A nanobody against methylglyoxal synthase

The target is methylglyoxal synthase from Maridesulfovibrio salexigens.

Target sequence: MSKVKNIAVVAHDNCKKELLDFVDCNHNILSRHNLVATGTTGGLVEKMIMERVEQKADEGYEFKPVNRMKSGPLGGDQQLGAMISEGKIDVLIFFWDPMQPQPHDVDVKALLRLAVLYNIPTASNRSTAEFLISSPFFEGEFQRKETDFSSYTQRKL

Starting nanobody, numbered sequentially along its chain: QLQLVESGGGLVQAGGSMRLSCAASRNPDIYSHGWHRQAPGKQRELVAKIYDGEIYYADSVKGRFTISRDNTKNTVYLQMNSLKVEDTAVYYCAAISRYPIRLYWGQGTQVTVSS

This is the structural model for those sequences.
């Protein structure tokens, strides 16, 4: 049996429409997992999911609750970074805008650095997200190799 | 789990009025609560709903039907005025919960409008 995953979904303003379309197109798969989202993105995702649930009219279709964090400007990226460092995020889908400076660009880089540090499967664009979600490892058994930090944490100071 | 119980259906003459009720279980984490109907040989259609602080009505019932909610009883009402033969259908209560995000249906109540 596959494990329910915690999937972070984050988008800059100009990328929110594409993230919403990705979630809508893949709602059957994503409904079986926990979504974690920053503030405004989380609200938009939740609303879209509720509308799709209503449009389908199928009994038995359900979507797990969306865990909504603060918006990025109010510390949502830091909340998500804490979850990553605690091993609470299994997949990061973060559509960011490379063409428009954001007040929080350093927060984006910090988040992506943590994803690398903890070896979190990460998609920063639609194409990579499509590859991730179509992989048999997305819902199948996959044991992420965890980095051994013992040489660092046990060093003499 | 969320349970929905409709009441208030029956037979009414054209031009008359009828009020439907839908009581939800004691777990009131409801995002959307409202009514659909299915006429004989037709697909189920949304009639009215209350969701996220807003109210929706289908064009065919605007001005004739009014939806309201009593939060103390977790109950939604559909007041149907100026009923037409075309309003004859099985009326289903529907709700979308928030935790989990899921659609629930009532058993349906028959409304028959005679000429």
């Amino acid at each position: 049996m596959s494990k329910v995953k915690n999937i972070a979904v984050v988008a800059h303003d100009n990328c929110k429409k594409e993230l919403l379309d990705f979630v809508d197109c893949n709602h059957n798969i994503l409904s079986r997992h926990n979504l974690v989202a920053t503030g405004t993105t989380g609200g938009l995702v939740e609303k879209m999911i509720m509308e799709r649930v209503e449009q389908k009219a199928d009994e038995g279709y359900e979507f797990k609750p969306v865990n909504r964090m603060k918006s990025g400007p109010l510390g949502g990226d830091q909340q998500l970074g804490a979850m990553i460092s605690e091993g609470k995020i299994d997949v990061l889908i973060f559509f960011w805008d490379p063409m428009q400076p954001q007040p929080h660009d350093v927060d984006v880089k910090a988040l992506l650095r943590l994803a690398v540090l903890y070896n979190i499967p990460t998609a920063s664009n639609r194409s990579t997200a499509e590859f991730l979600i179509s992989s048999p490892f997305f819902e199948g058994e996959f044991q992420r190799k965890e980095t051994d930090f013992s040489s660092y944490t046990q060093r003499k100071l | 789990q969320l349970q929905l119980v409709e009441s208030g259906g029956g037979l009414v003459q054209a031009g008359g009025s009828m009020r439907l009720s839908c009581a939800a279980s004691r777990n009131p984490d409801i995002y959307s609560h409202g009514w659909h109907r299915q006429a004989p040989g037709k697909q189920r259609e949304l009639v009215a709903k209350i969701y996220d602080g807003e109210i929706y009505y289908a064009d065919s019932v605007k001005g004739r039907f009014t939806i309201s909610r009593d939060n103390t009883k977790n109950t939604v009402y559909l007041q149907m005025n100026s009923l037409k033969v075309e309003d004859t259908a099985v009326y289903y209560c529907a709700a979308i919960s928030r935790y989990p995000i899921r659609l629930y249906w009532g058993q349906g109540t028959q409304v028959t409008v005679s000429s």

All structures and shifts in binding described here are computed by a model that judges predicted interfaces, and none is measured.

The first candidate makes two changes in the binder's CDR3 loop, Arg98→Ala and Arg102→Thr, and is predicted to bind more weakly than the starting design. Arg98 only grazes the target, whereas Arg102 forms a salt bridge with target Glu62. Losing that bridge is a plausible cause, but the candidate cannot be placed reliably on the target.

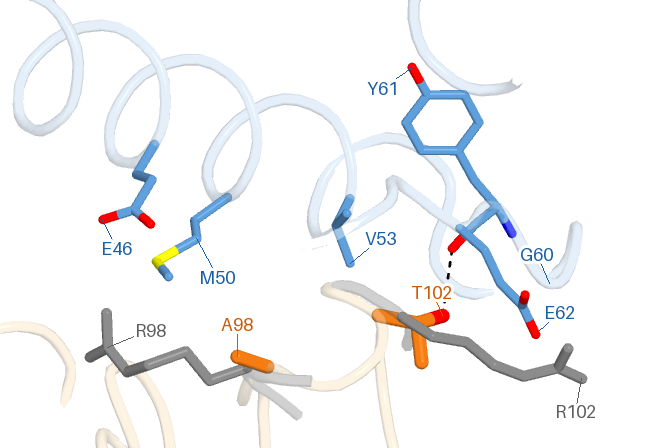
Arg102→Thr and Arg98→Ala, with old side chains in gray, new ones in orange and target residues, including Glu46, Met50 and Glu62, in blue. In every panel, a dashed line is a polar contact in that particular model; the text counts only contacts that most of the models share.

Again from the starting design, Tyr31→Thr in CDR1 is paired with Arg102→Ser, and predicted affinity decreases. The pair removes both the ring resting on target Met50 and the charge facing target Glu62. No dependable binding geometry emerges, and either loss could be responsible.

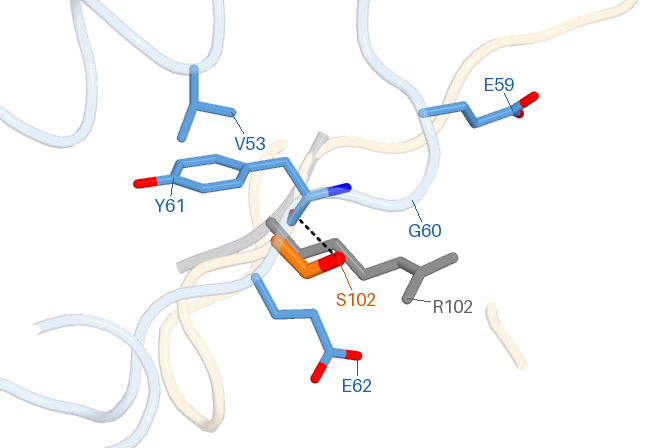
Arg102→Ser near target Glu59, Tyr61 and Glu62.

Leu103→Phe, in CDR3, is predicted to bind more tightly and becomes the best design so far. The leucine only brushes the target, while phenylalanine lies against target Glu54 and Ala57, where a helix gives way to a loop. The broader ring probably fills this space better. Nearby, binder Ile101 reaches target Val53 and binder Trp105 gains a backbone hydrogen bond to target Glu59, although binder Ile96 leaves target Met50.

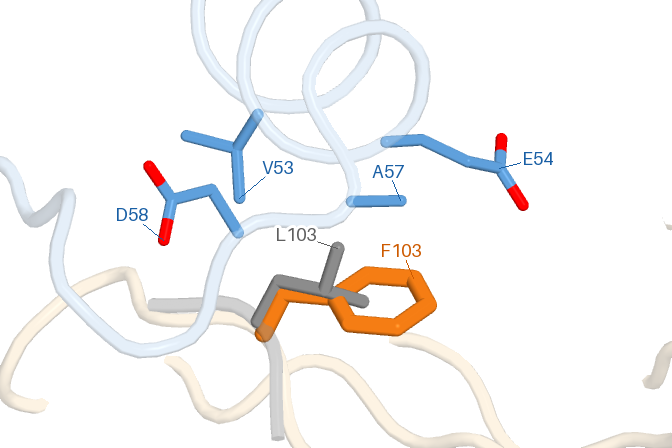
Leu103→Phe beside target Val53, Glu54 and Ala57.

With Pro28→Val in CDR1 and Ser97→Thr in CDR3, predicted affinity increases slightly, and both are kept. Position 28 makes no lasting contact in either form, and position 97 still only skims target Met50. Binder Ile101 gains contact with target Pro65, so the benefit may come indirectly, through loop shape.

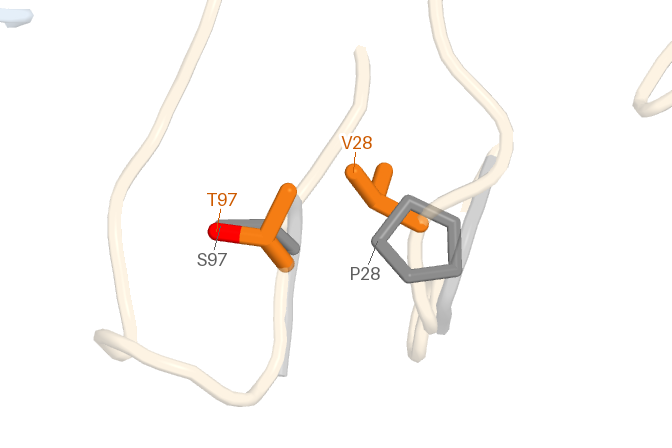
Ser97→Thr and Pro28→Val, with no target residue close enough to draw.

Ile96→Val with Phe103→Ala, both in CDR3, leaves predicted affinity about the same and is not adopted. Both positions stay on target Glu54, while 96 trades target Val53 for Met50 and 103 trades target Ala57 for Val53. Binder Lys49 loses its salt bridge to target Glu54 as binder Asp52 gains one to target Arg68, so gains and losses may cancel.

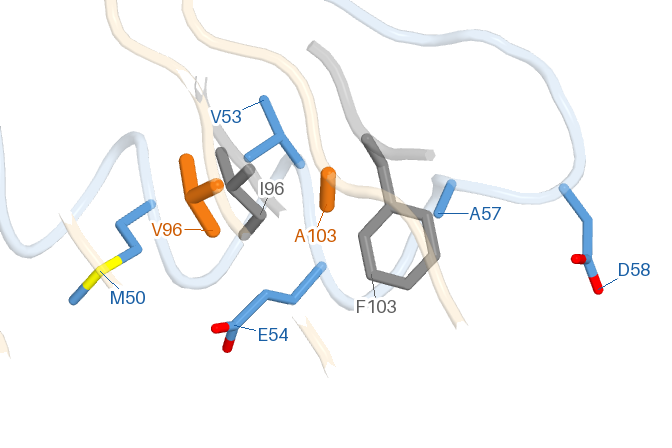
Phe103→Ala and Ile96→Val beside target Met50, Val53, Glu54 and Ala57.

The CDR3 change Tyr99→Asn is predicted to bind slightly more tightly and is carried forward. Asparagine rests on target Pro65 just as tyrosine does, suggesting that this contact needs no aromatic ring. The contacts do not explain the small gain.

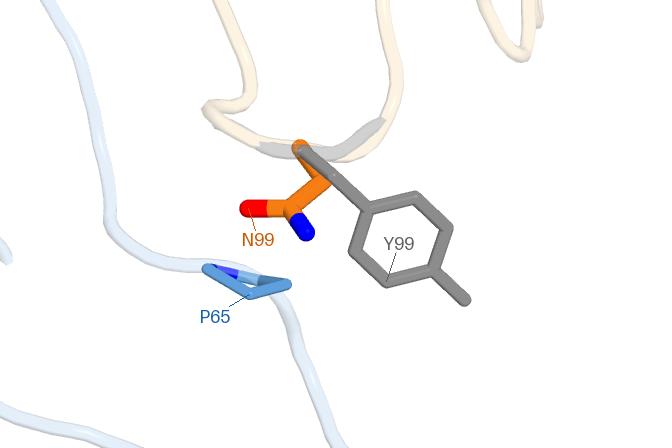
Tyr99→Asn beside target Pro65.

His33→Met in CDR1 together with Ile96→Val increases predicted affinity, and this candidate becomes the best design so far. Valine again exchanges target Val53 for Met50, now with binder Phe103 in place. Neither residue at 33 holds a contact with the target, but neighboring Ser32 gains a hydrogen bond to target Glu54, while binder Arg98 loses a salt bridge to target Glu46. The binder may sit better on the helix, though neither change can take sole credit.

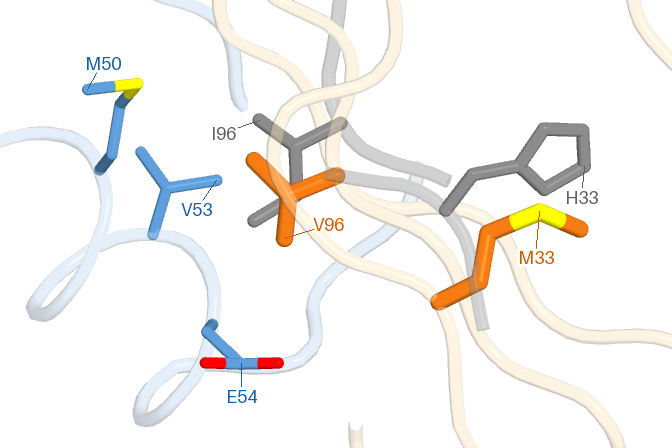
Ile96→Val and His33→Met with target Met50, Val53 and Glu54.

A candidate carrying Val96→Tyr and Pro100→Arg in CDR3 is predicted to bind far more weakly. Valine fits against target Met50 and Glu54, and proline against target Glu62. Tyrosine may crowd the helix, and removing proline may loosen the loop, but the new complex is too uncertain to show either.

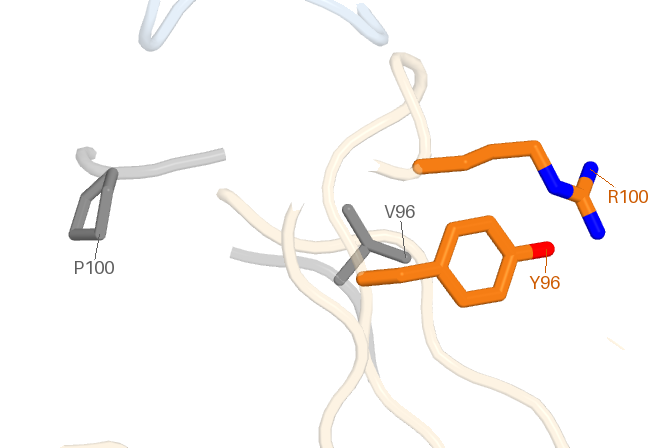
Val96→Tyr and Pro100→Arg, with the old binder laid onto the new pose and no target residue close enough to draw.

Val96→Ile and Phe103→Leu restore two starting residues, and predicted affinity decreases sharply. Both positions keep their target partners. The differences lie around them: binder Ser32 loses its hydrogen bond to target Glu54 as binder Tyr51 gains one, and binder Ile101 leaves target Met50. Side-chain shape at 96 and 103 seems to influence how other residues meet the helix.

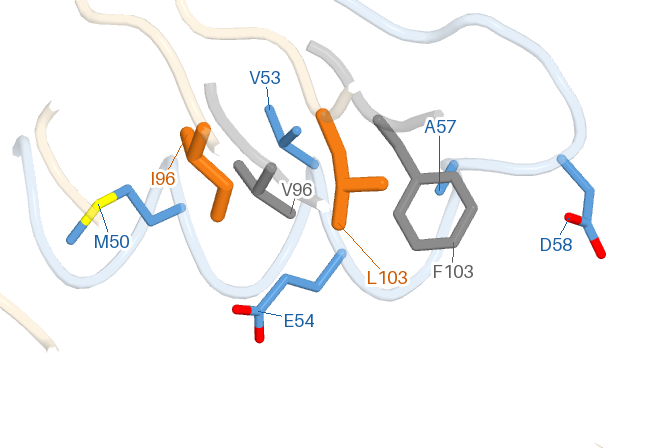
Phe103→Leu and Val96→Ile beside target Met50, Glu54 and Ala57.

When Lys49→His in CDR2 accompanies Asn99→Glu, the nanobody is predicted to bind much more weakly. Histidine, shorter and mostly neutral, is unlikely to preserve the lysine's salt bridge to target Glu54. Glutamate replaces the residue on target Pro65 and adds negative charge near an acidic surface. Both explanations are tentative, since the model finds no convincing placement.

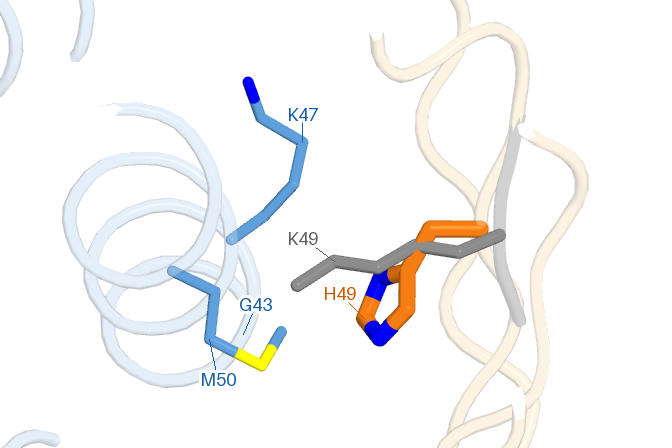
Lys49→His near target Gly43, Lys47 and Met50, with the old binder laid onto the new pose.

Asn99→Met with Arg102→Lys also brings a large decrease in predicted affinity. In the best design so far, Asn99 touches target Pro65, and Arg102 both pairs with target Glu62 and hydrogen-bonds to the backbone of target Glu59. Lysine keeps the charge but may be unable to serve both partners. Without a reliable complex, its role cannot be separated from methionine's.

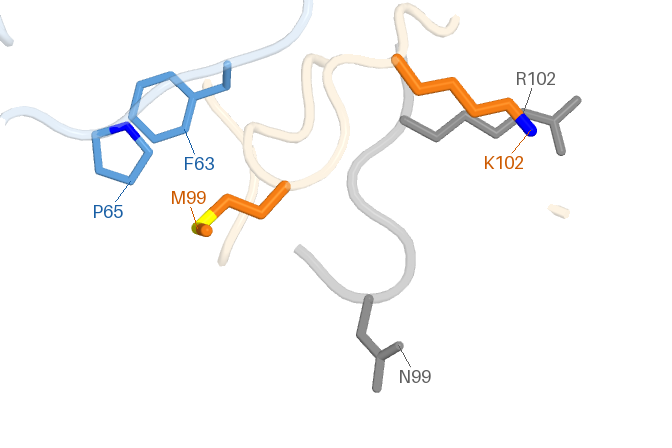
Arg102→Lys and Asn99→Met with target Phe63 and Pro65, the old binder laid onto the new pose.

Ile55→Ala, in CDR2, is predicted to bind more weakly. Neither side chain makes a persistent contact with the target, and a new contact between binder Tyr51 and target Lys47 does not explain the result. Isoleucine may support the binder's own structure.

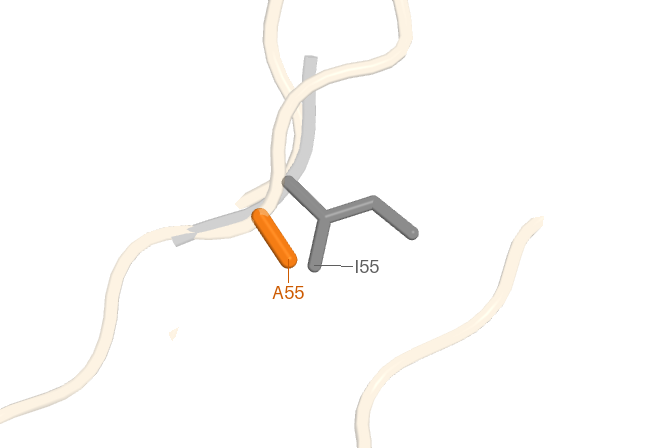
Ile55→Ala, with no target residue close enough to draw.

For Tyr31→Val with Pro100→Leu, predicted affinity decreases. Valine still meets target Met50, but position 100 moves from target Glu62 to Lys64. Target Glu54 gains a hydrogen bond from binder His36 while losing its bonds to binder Ser32 and Lys49, apparently a poor exchange.

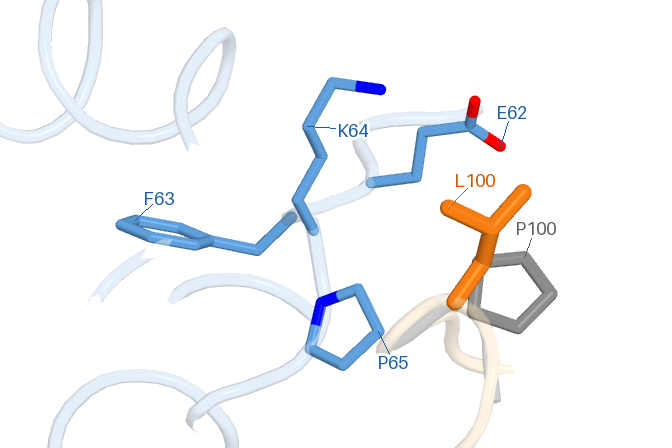
Pro100→Leu beside target Glu62, Phe63, Lys64 and Pro65.

At the same positions, Tyr31→Trp and Pro100→His give a candidate predicted to bind more weakly. Tryptophan spans target Met50 and Glu51, and histidine hydrogen-bonds to target Glu62. However, binder Arg102 loses its salt bridge to that glutamate, and binder Ile101 no longer packs against target Phe63. Proline's rigidity may help keep these CDR3 neighbors in register.

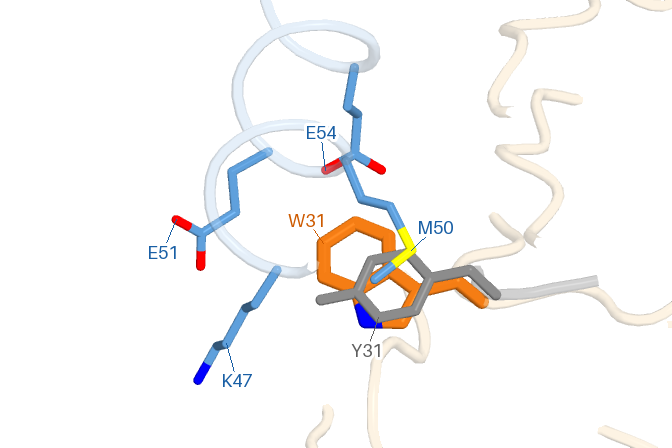
Tyr31→Trp beside target Lys47, Met50, Glu51 and Glu54.

Changing adjacent CDR1 residues, Tyr31→Arg and Ser32→Pro, decreases predicted affinity. Both new residues touch target Met50, but proline lacks the hydroxyl that serine offers target Glu54. Binder Arg102 and Trp105 also lose their hydrogen bonds to target Glu59. A new salt bridge from the binder's own Glu54 to target Lys47 seems insufficient compensation.

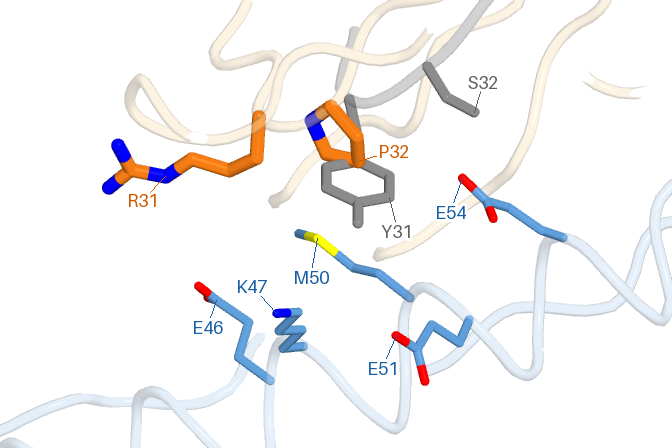
Tyr31→Arg and Ser32→Pro near target Lys47, Met50 and Glu54.

With Phe103→Ile alone, the binder is predicted to bind more weakly. Isoleucine keeps target Glu54 and Ala57 and adds Val53, and binder Lys49 gains a salt bridge to target Glu51. These added contacts do not account for the decrease. A flat ring may simply match this surface better than a branched chain.

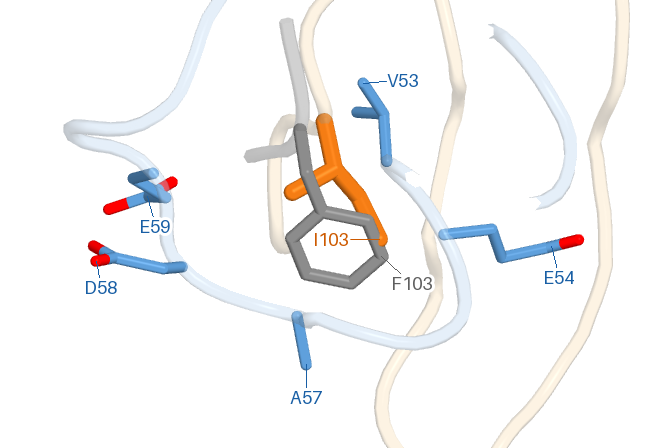
Phe103→Ile beside target Val53, Glu54 and Ala57.

Combining Arg102→Lys with Phe103→Leu makes predicted affinity decrease greatly. Lysine retains the salt bridge to target Glu62 but not the hydrogen bond to the backbone of target Glu59. Leucine keeps the ring's partners, yet binder Ser32, Lys49 and Val96 each lose a contact with target Glu54. Preserving charge and hydrophobicity appears insufficient when shape changes.

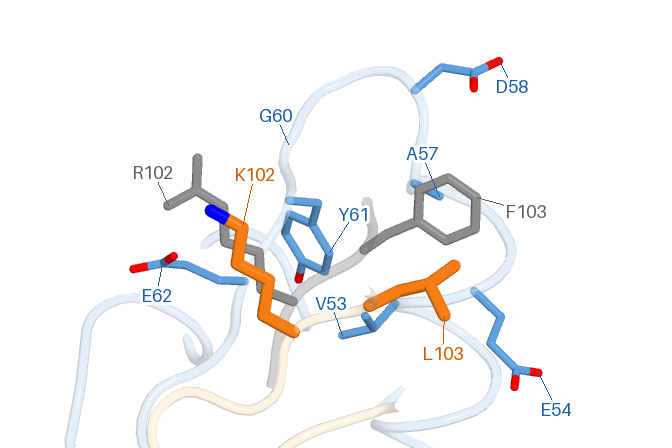
Arg102→Lys and Phe103→Leu near target Glu54, Ala57 and Glu62.

Val96→Trp with Pro100→Glu is predicted to bind far more weakly. The complex cannot be modelled with confidence, but the old contacts suggest two causes. Tryptophan may be too large for valine's place against target Met50 and Glu54, and glutamate may be repelled by target Glu62.

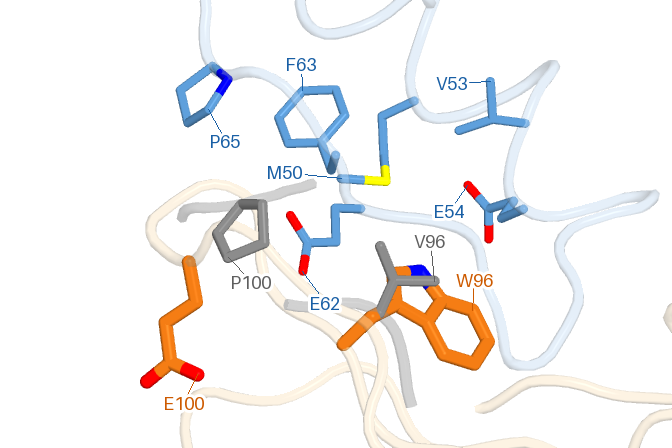
Val96→Trp and Pro100→Glu with target Met50, Glu54, Glu62 and Pro65.

The best design overall carries Pro28→Val, His33→Met, Ile96→Val, Ser97→Thr, Tyr99→Asn and Leu103→Phe. It is predicted to bind far more tightly than the starting nanobody, and its interface is modelled with confidence.

Final sequence: QLQLVESGGGLVQAGGSMRLSCAASRNVDIYSMGWHRQAPGKQRELVAKIYDGEIYYADSVKGRFTISRDNTKNTVYLQMNSLKVEDTAVYYCAAVTRNPIRFYWGQGTQVTVSS

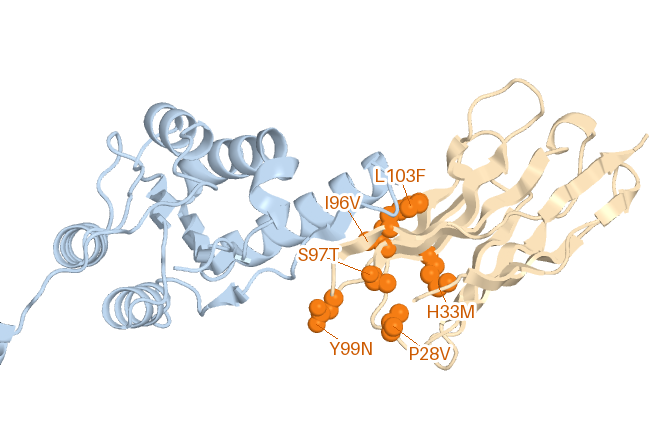
The whole final complex, with the target in pale blue, the binder in pale orange and side chains that differ from the start as orange spheres.

The predictions favor a binder that covers the hydrophobic residues of the target's helix and meets the surrounding glutamates with positive charges and hydrogen-bond donors. CDR3 carries most of the interface. Its Ile101, never varied here, lies against target Ile49, Met50, Val53 and Phe63 and pairs backbone to backbone with Phe63. Around it, the favored binder combination is a compact valine at 96, proline at 100, arginine at 102 for target Glu62 and the Glu59 backbone, and an aromatic ring at 103. A small polar residue suffices at 99. Outside CDR3, binder Tyr31 covers target Met50, binder Ser32 and Lys49 hold target Glu54, and framework Trp105 meets target Ala57 and Glu59.

The predictions disfavor leucine or isoleucine at binder position 103 and trimming binder Ile55 to alanine, each shown by a single change. Paired changes argue, less directly, against bulky rings at 96 and against replacing binder Tyr31, Ser32, Lys49, Pro100 or Arg102. In general, they favor preserving the bonds to target Glu54, Glu59 and Glu62 over trading them for new contacts elsewhere.